The starting design is a 122-residue nanobody that sits across a loop and several helices of GTPase activating protein homolog 4 (mgp4) from Dictyostelium discoideum.

Target sequence: IPIEEIMFKQKSKFPNLDIPYILVLLVNLIKKLDNGMGMKTEGIFRIPGHTSEVNALKKLINEQGEYQFPPDLYSIHPIASLLKLWLREMPQPLIPNYVYDKSLECQSIEEFIVFFKFLPASNQKIITYLAGFLNELVQPDNVVTSKMNLDNVAMVFAPSFLRCDSQDMILANVDREKTLVKLIIEGYLKLS

Starting nanobody: EVQLVESGGGLVQPGGSLRLSCAASGFTFSDYAMGWFRQAPGQEREFVALISWSGGSTDYSDSAKGRFTISRDNAKNTVYLQMNSLKPEDTGVYFCAASRDYYTESGLYDYWGQGTQVTVSS

Predicted complex (target, then binder):
Amino acid sequence: IPIEEIMFKQKSKFPNLDIPYILVLLVNLIKKLDNGMGMKTEGIFRIPGHTSEVNALKKLINEQGEYQFPPDLYSIHPIASLLKLWLREMPQPLIPNYVYDKSLECQSIEEFIVFFKFLPASNQKIITYLAGFLNELVQPDNVVTSKMNLDNVAMVFAPSFLRCDSQDMILANVDREKTLVKLIIEGYLKLS
Amino acid sequence: EVQLVESGGGLVQPGGSLRLSCAASGFTFSDYAMGWFRQAPGQEREFVALISWSGGSTDYSDSAKGRFTISRDNAKNTVYLQMNSLKPEDTGVYFCAASRDYYTESGLYDYWGQGTQVTVSS
């Protein structure tokens, strides 16, 4: 369902939250699991969770309406996989298709900000939240263990931020999409 | 030009086996997760099996678990589906597909083959 509808439906339970609660839930689980060492998990966001576990988490969240899980029941990989999958399955990507080509022309965070400020408010807030999380994820003290540096993270998250509508251009745009996501992660403080 | 070409389909009796192959070209095969999907007449495409880009992780639909095995050979740019203990319910067109990430949802796959027919009947 569209982001605006999600925000409307959650407002009664989470009136002060300005992004979808599921994003906060999954990010917090990643940070808390493994005695707070979740962001140091080797191959996080690269090693997939088993699809049965990802689907079970997705079904539980959709059916229960509650997002409380015992931390001991879930490993990091299904949770990381679900975060990427949830973003990928939104009706519109975080960076809407109507600015896809323009966004790939950006060579700096400052060029991105020019049109970012005209995106829907929900998109701006989600992008800023994720960029902050991903910036923390790629700090050296996490990367030494996780082996997931900025380049790796940008590559695996590009499909969660952007969607190429032209099958002919998918290969041509892979590196450009990665470069844009790197700019967003590195420049996240300027997005606020 | 990206191409995925399936082969190995055919007519087989219940309890029989088939091995499907999918030859890939036009992209860096080792950077993609590969999936097998199937479609019976009048039905939506359904997930069968999935393998990560290195081959280190695999997943199967409930109907395929224990009977089918997905594998890949990155040196030959080929993904395989070994199908054992075939049932009439397995009848359909089997498609090979490629995606940048590890998905079971058919709509998230970037490239598709033309399909190969598998028919399981007495």

Residues are numbered sequentially along each chain, not by an antibody scheme. CDR1 rests on target L171, and CDR2 lies along the target stretch from R46 to T51. CDR3 spreads over the helices, where its R100 and D101 form salt bridges with target E177 and K84, respectively. Every structure and every effect on binding described here comes from computation, not experiment.

## Round 1: T104→L/S106→G/G107→D

In CDR3, T104 rests against target T51, while S106 and G107 make no lasting contact. Against the target, the variant is predicted to perform worse than the starting design, which is kept. It cannot be placed on the target reliably, so there are no new contacts to interpret. Leucine may be too bulky for the threonine's place, but this round alone cannot separate the three changes.

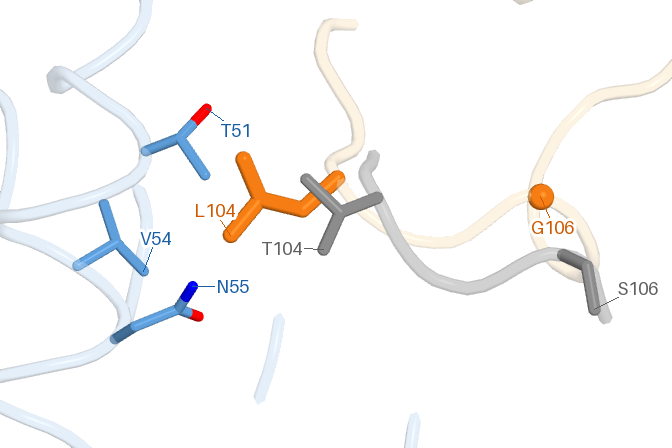
T104→L and S106→G are shown with target T51, V54 and N55, with old side chains in gray, new ones in orange and target residues in blue. These views use one predicted model apiece and draw its polar contacts as dashes; the text follows the consensus of the predictions, so the two can differ.

## Round 2: S106→G/G107→D

The two changes at non-contacting positions are repeated with T104 left in place. This form is expected to perform on a par with the starting design and is not adopted. Neither new residue engages the target, although binder Y103 gains a hydrogen bond to target R88. Since the pair is tolerated, the comparison points to T104→L as the damaging change in round 1.

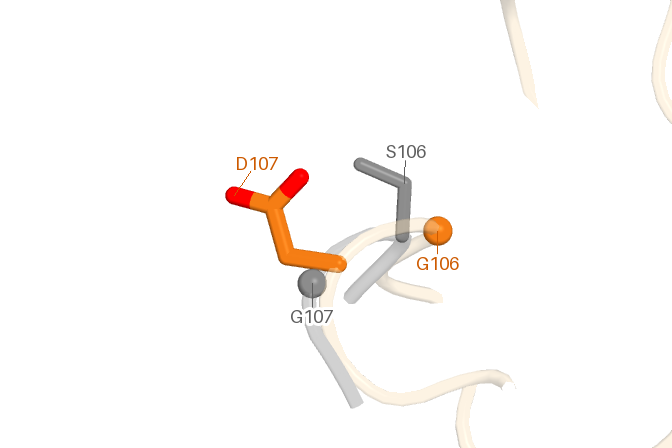
S106→G and G107→D are shown, with no target residue near enough to draw.

## Round 3: L50→F/S52→T

In CDR2, L50 only grazes target T51, and S52 has no steady partner. With L50→F/S52→T, the nanobody is predicted to bind more tightly, and this becomes the best design so far. Both new side chains pack against target P48. Binder Y102 trades its contact with target T51 for a hydrogen bond to S81, and binder Y103 bonds to target R88. An aromatic ring and an added methyl group plausibly suit the nonpolar proline ring, though their separate shares are unknown.

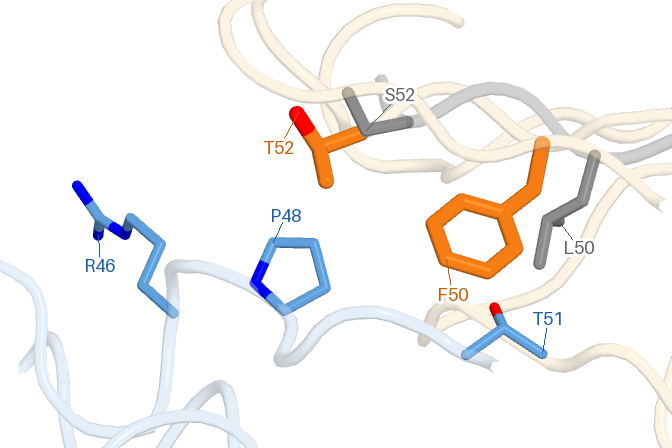
L50→F and S52→T are shown with target R46, P48 and T51.

## Round 4: S106→G/G107→E/L108→F

Of these CDR3 residues, only L108 has a steady contact, with target R88. In predicted binding, the variant is improved, and all three changes are carried forward. F108 covers both R88 and E89 of the target, and binder Y111 gains contact with target L171, while G106 and E107 remain unengaged. The phenylalanine is the likeliest contributor, since a flat ring can lie along long charged side chains, but it is not tested alone.

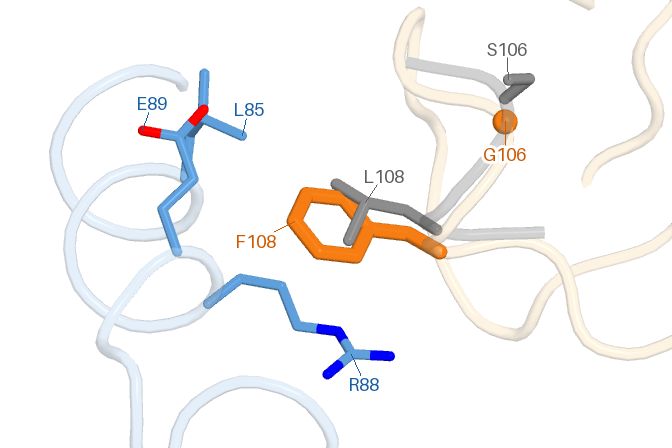
L108→F and S106→G are shown with target L85, R88 and E89.

## Round 5: T52→V/D59→T/D101→M/E105→I

Binder T52 touches target P48, and D59 hydrogen-bonds to the backbone and side chain of target T51. Binder D101 and E105 pair with target K84 and K58, though E105 also lies near the like-charged target E89. The variant is computed to perform worse than the best design so far and is dropped.

The nanobody shifts, and its F27 and Y32 leave target L171. V52 moves to target I47, T59 merely brushes P48, and I105 has no partner. M101 lies against target K84, R88 and P159, with a backbone hydrogen bond to K84. This new packing probably cannot repay the lost salt bridges and hydrogen bonds, but no single change can be blamed.

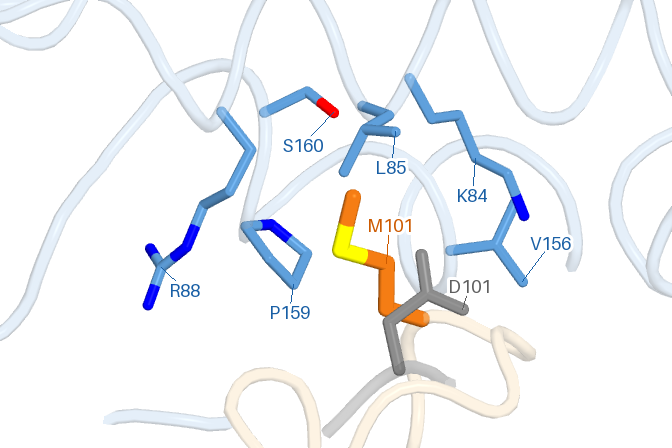
D101→M is shown among target residues including K84, R88 and P159.

## Round 6: Y103→W/E107→D

Binder Y103 both leans on and hydrogen-bonds to target R88, whereas E107 has no regular contact. In the model, this form performs on a par with the best design so far, which is retained. W103 lacks the hydrogen bond but spreads over target K84, L85 and R88, and D107 stays free. Broader packing may offset the lost bond.

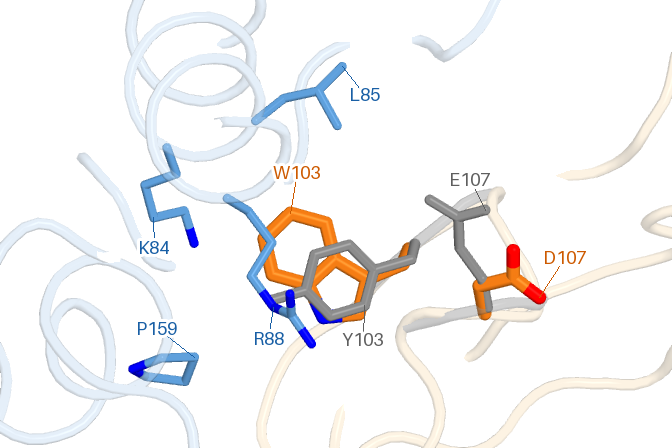
Y103→W and E107→D are shown with target K84, L85, R88 and P159.

## Round 7: E107→D/F108→Y

The unengaged E107 is shortened again, and F108, which lies on target R88 and E89, acquires a hydroxyl. With these changes, the nanobody is predicted to bind about as tightly as the best design so far, and neither is kept. Y108 preserves the packing and adds a hydrogen bond to target E89, while D107 finds no partner. The new bond may do little more than replace bonds to water.

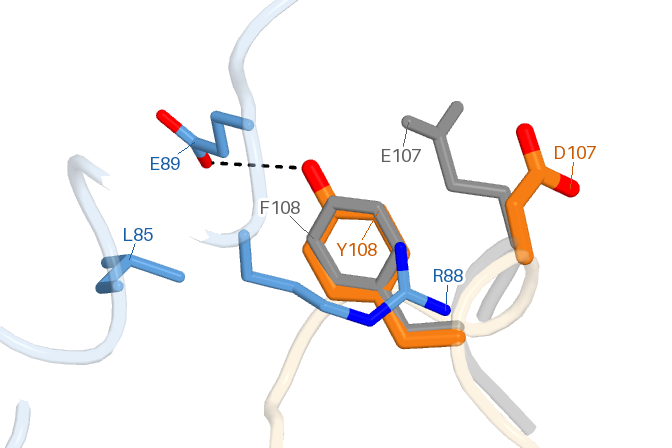
F108→Y and E107→D are shown with target L85, R88 and E89.

## Round 8: Y32→F/S57→M/Y103→E

One residue changes in each CDR: Y32 touches target L171, S57 touches target P48, and Y103 engages target R88. Predicted binding is severely impaired, and the best design so far stands. No dependable bound arrangement emerges, so contacts cannot explain the loss. Glutamate might seem a natural partner for arginine, but it removes the ring that tyrosine and tryptophan both supply at position 103. That is one possible cause, and the other two changes may also contribute.

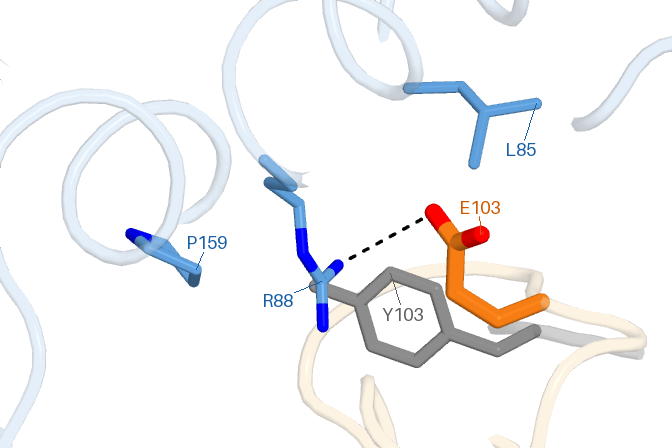
Y103→E is shown with target L85, R88 and P159.

## Round 9: A33→S/S54→D/G55→S/E107→D

Binder S54 lightly touches target R46, and the other three residues have no steady contact. Against the target, the variant is predicted to perform better than the best design so far, and all four changes are adopted. D54 forms a salt bridge with target R46, while S33, S55 and D107 stay unengaged. The new charge pair is the most plausible cause, although it is not isolated. Binder E105 also ceases to sit near target E89, but that happens in rounds 6 and 7 without a net gain.

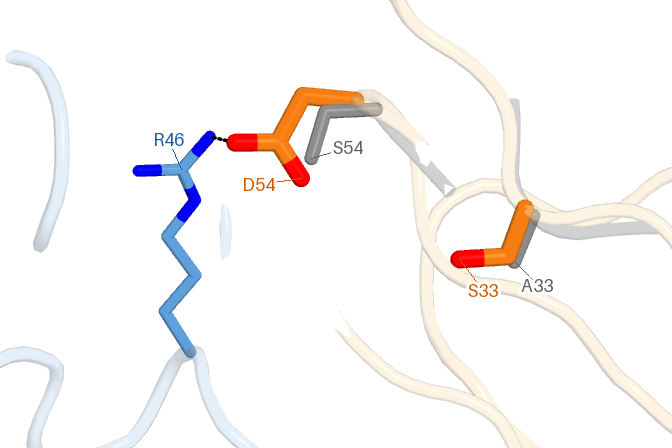
S54→D and A33→S are shown with target R46.

## Round 10: S33→A/S57→E/E105→P

Binder S57 rests on target P48, and neither S33 nor E105 now holds a contact. This form probably performs worse in the model than the best design so far, and it is set aside. The nanobody shifts, with E57 meeting target I47 instead of P48, while A33 and P105 have no partners. Proline restricts the backbone and might reshape CDR3, but that explanation is tentative.

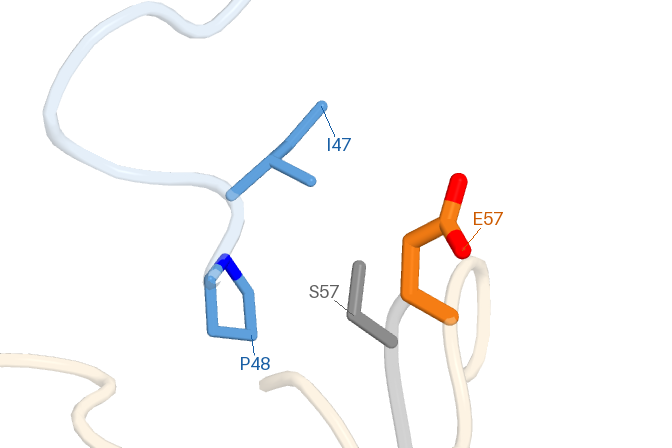
S57→E is shown with target I47 and P48.

## Round 11: D31→S/S33→A/S57→E

The same changes at positions 33 and 57 now accompany one at binder D31, which skims target M155. The nanobody is expected to bind about as tightly as the best design so far, which stays in place. E57 reaches target I47 and P48, S31 and A33 make no steady contact, and binder Y111 picks up target Q167. The tolerance of the shared pair casts suspicion on E105→P in round 10.

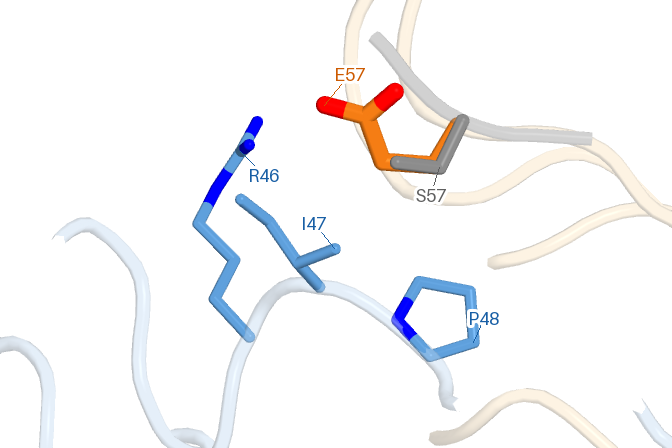
S57→E is shown with target R46, I47 and P48.

## Round 12: S33→A/S57→E/T104→M

Here the pair is joined by a change at binder T104, which sits against target T51. In computed binding, the variant is impaired, and it is discarded. M104 extends over target T51, V54 and N55. E57 contacts target I47 and P48 and forms a salt bridge with R46, while binder D54 loses its own bridge to that arginine. Added contacts therefore need not mean a better fit. Together with round 1, this suggests that position 104 accommodates larger hydrophobic side chains poorly.

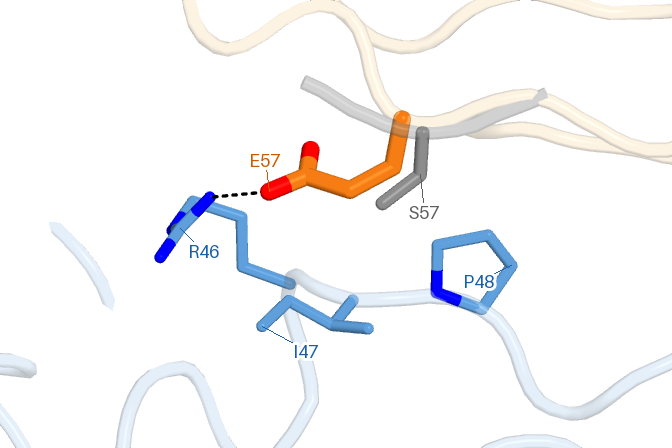
S57→E appears beside target R46, I47 and P48.

## Round 13: S33→A/S55→R/S57→E

The pair is next combined with a change at binder S55, which has no stable target contact. The variant is predicted to perform on par with the best design so far and is not carried forward. E57 again touches target I47 and P48 and bridges to R46, but R55 brings its own positive charge against that arginine. Attraction and repulsion may cancel, or both may count for little.

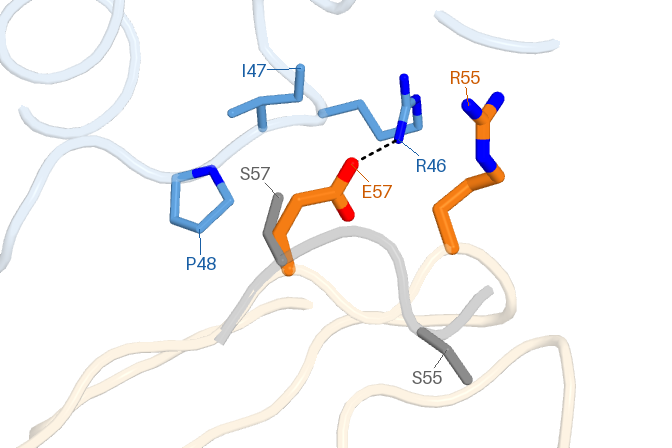
S57→E and S55→R are shown with target R46, I47 and P48.

## Round 14: Y32→W/F50→Y/S55→E

Binder Y32 lies on target L171 and F50 on target P48, while S55 is free. Against the target, this form is predicted to perform far better than the best design so far, and it takes that place. W32 and Y50 keep the same partners and E55 gains none, so the contacts do not explain the large gain. Tryptophan may cover the leucine more fully, and glutamate may add longer-range attraction to target R46, but none of the three changes is isolated.

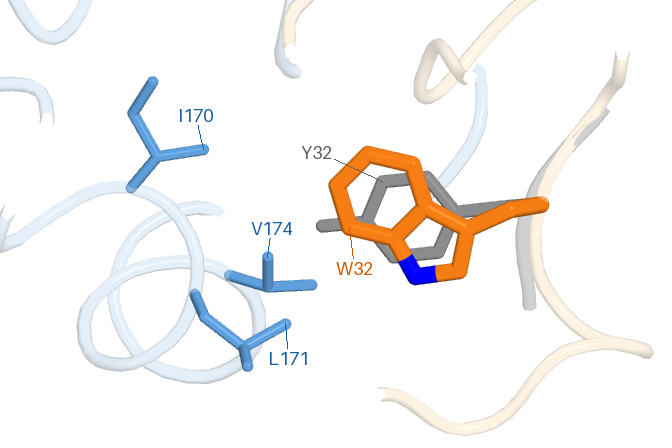
Y32→W is shown with target I170, L171 and V174.

## Round 15: S33→A/S57→E

The recurring pair is tried alone, replacing the unengaged S33 and the S57 that rests on target P48. With S33→A/S57→E, the modelled nanobody binds about as tightly as the best design so far, which is retained. E57 spans target I47 and P48, and binder Y102 loses its packing against target K84. The pair's neutrality supports the inference that E105→P and T104→M account for the results of rounds 10 and 12, although the background differs.

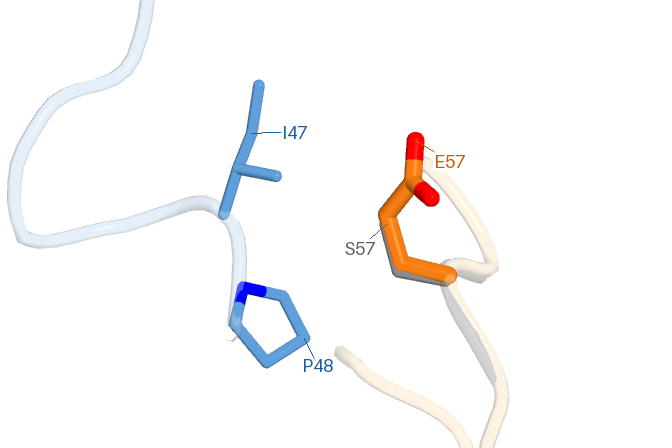
S57→E appears beside target I47 and P48.

## The resulting design

The best design overall comes from round 14 and is predicted to bind far better than the start, with a confidently modelled interface. It carries Y32→W/A33→S/L50→Y/S52→T/S54→D/G55→E/S106→G/G107→D/L108→F.

Final nanobody: EVQLVESGGGLVQPGGSLRLSCAASGFTFSDWSMGWFRQAPGQEREFVAYITWDEGSTDYSDSAKGRFTISRDNAKNTVYLQMNSLKPEDTGVYFCAASRDYYTEGDFYDYWGQGTQVTVSS

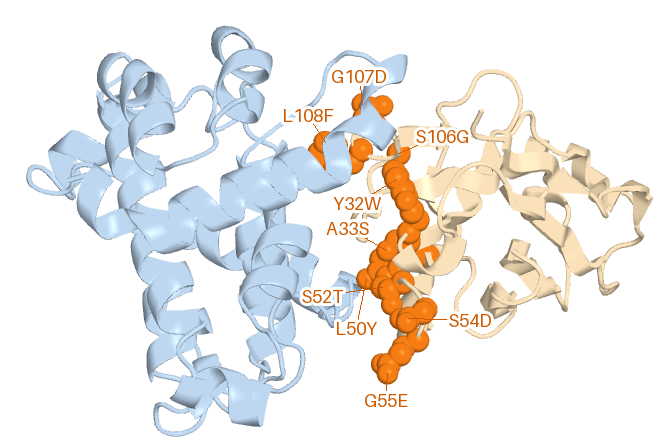
The whole final complex is shown with the target in pale blue, the nanobody in pale orange and side chains that differ from the start as orange spheres.

The predictions favor aromatic side chains on three patches of this target: binder F27 and W32 on target L171, phenylalanine or tyrosine at binder position 50 alongside T52 on target P48, and rings at binder positions 103 and 108 around target R88. Tyrosine or tryptophan serves at 103, and phenylalanine or tyrosine at 108.

Around these patches, the favored design matches charges, pairing binder D54, R100 and D101 with target R46, E177 and K84. Hydrogen bonds run from binder D59 to target T51, from binder Y102 to target S81 and K84, and from binder D110, through a backbone bond, to target Q167. Several of these residues are never varied, so their importance is inferred from the structure alone.

Binder positions 33, 106 and 107 tolerate the substitutions tried, and 57 accepts serine or glutamate. The predictions favor keeping the small threonine at 104 over leucine or methionine. More tentatively, they argue against proline at 105, glutamate in place of the ring at 103, and exchanging the acidic anchors at 59 and 101 for uncharged side chains.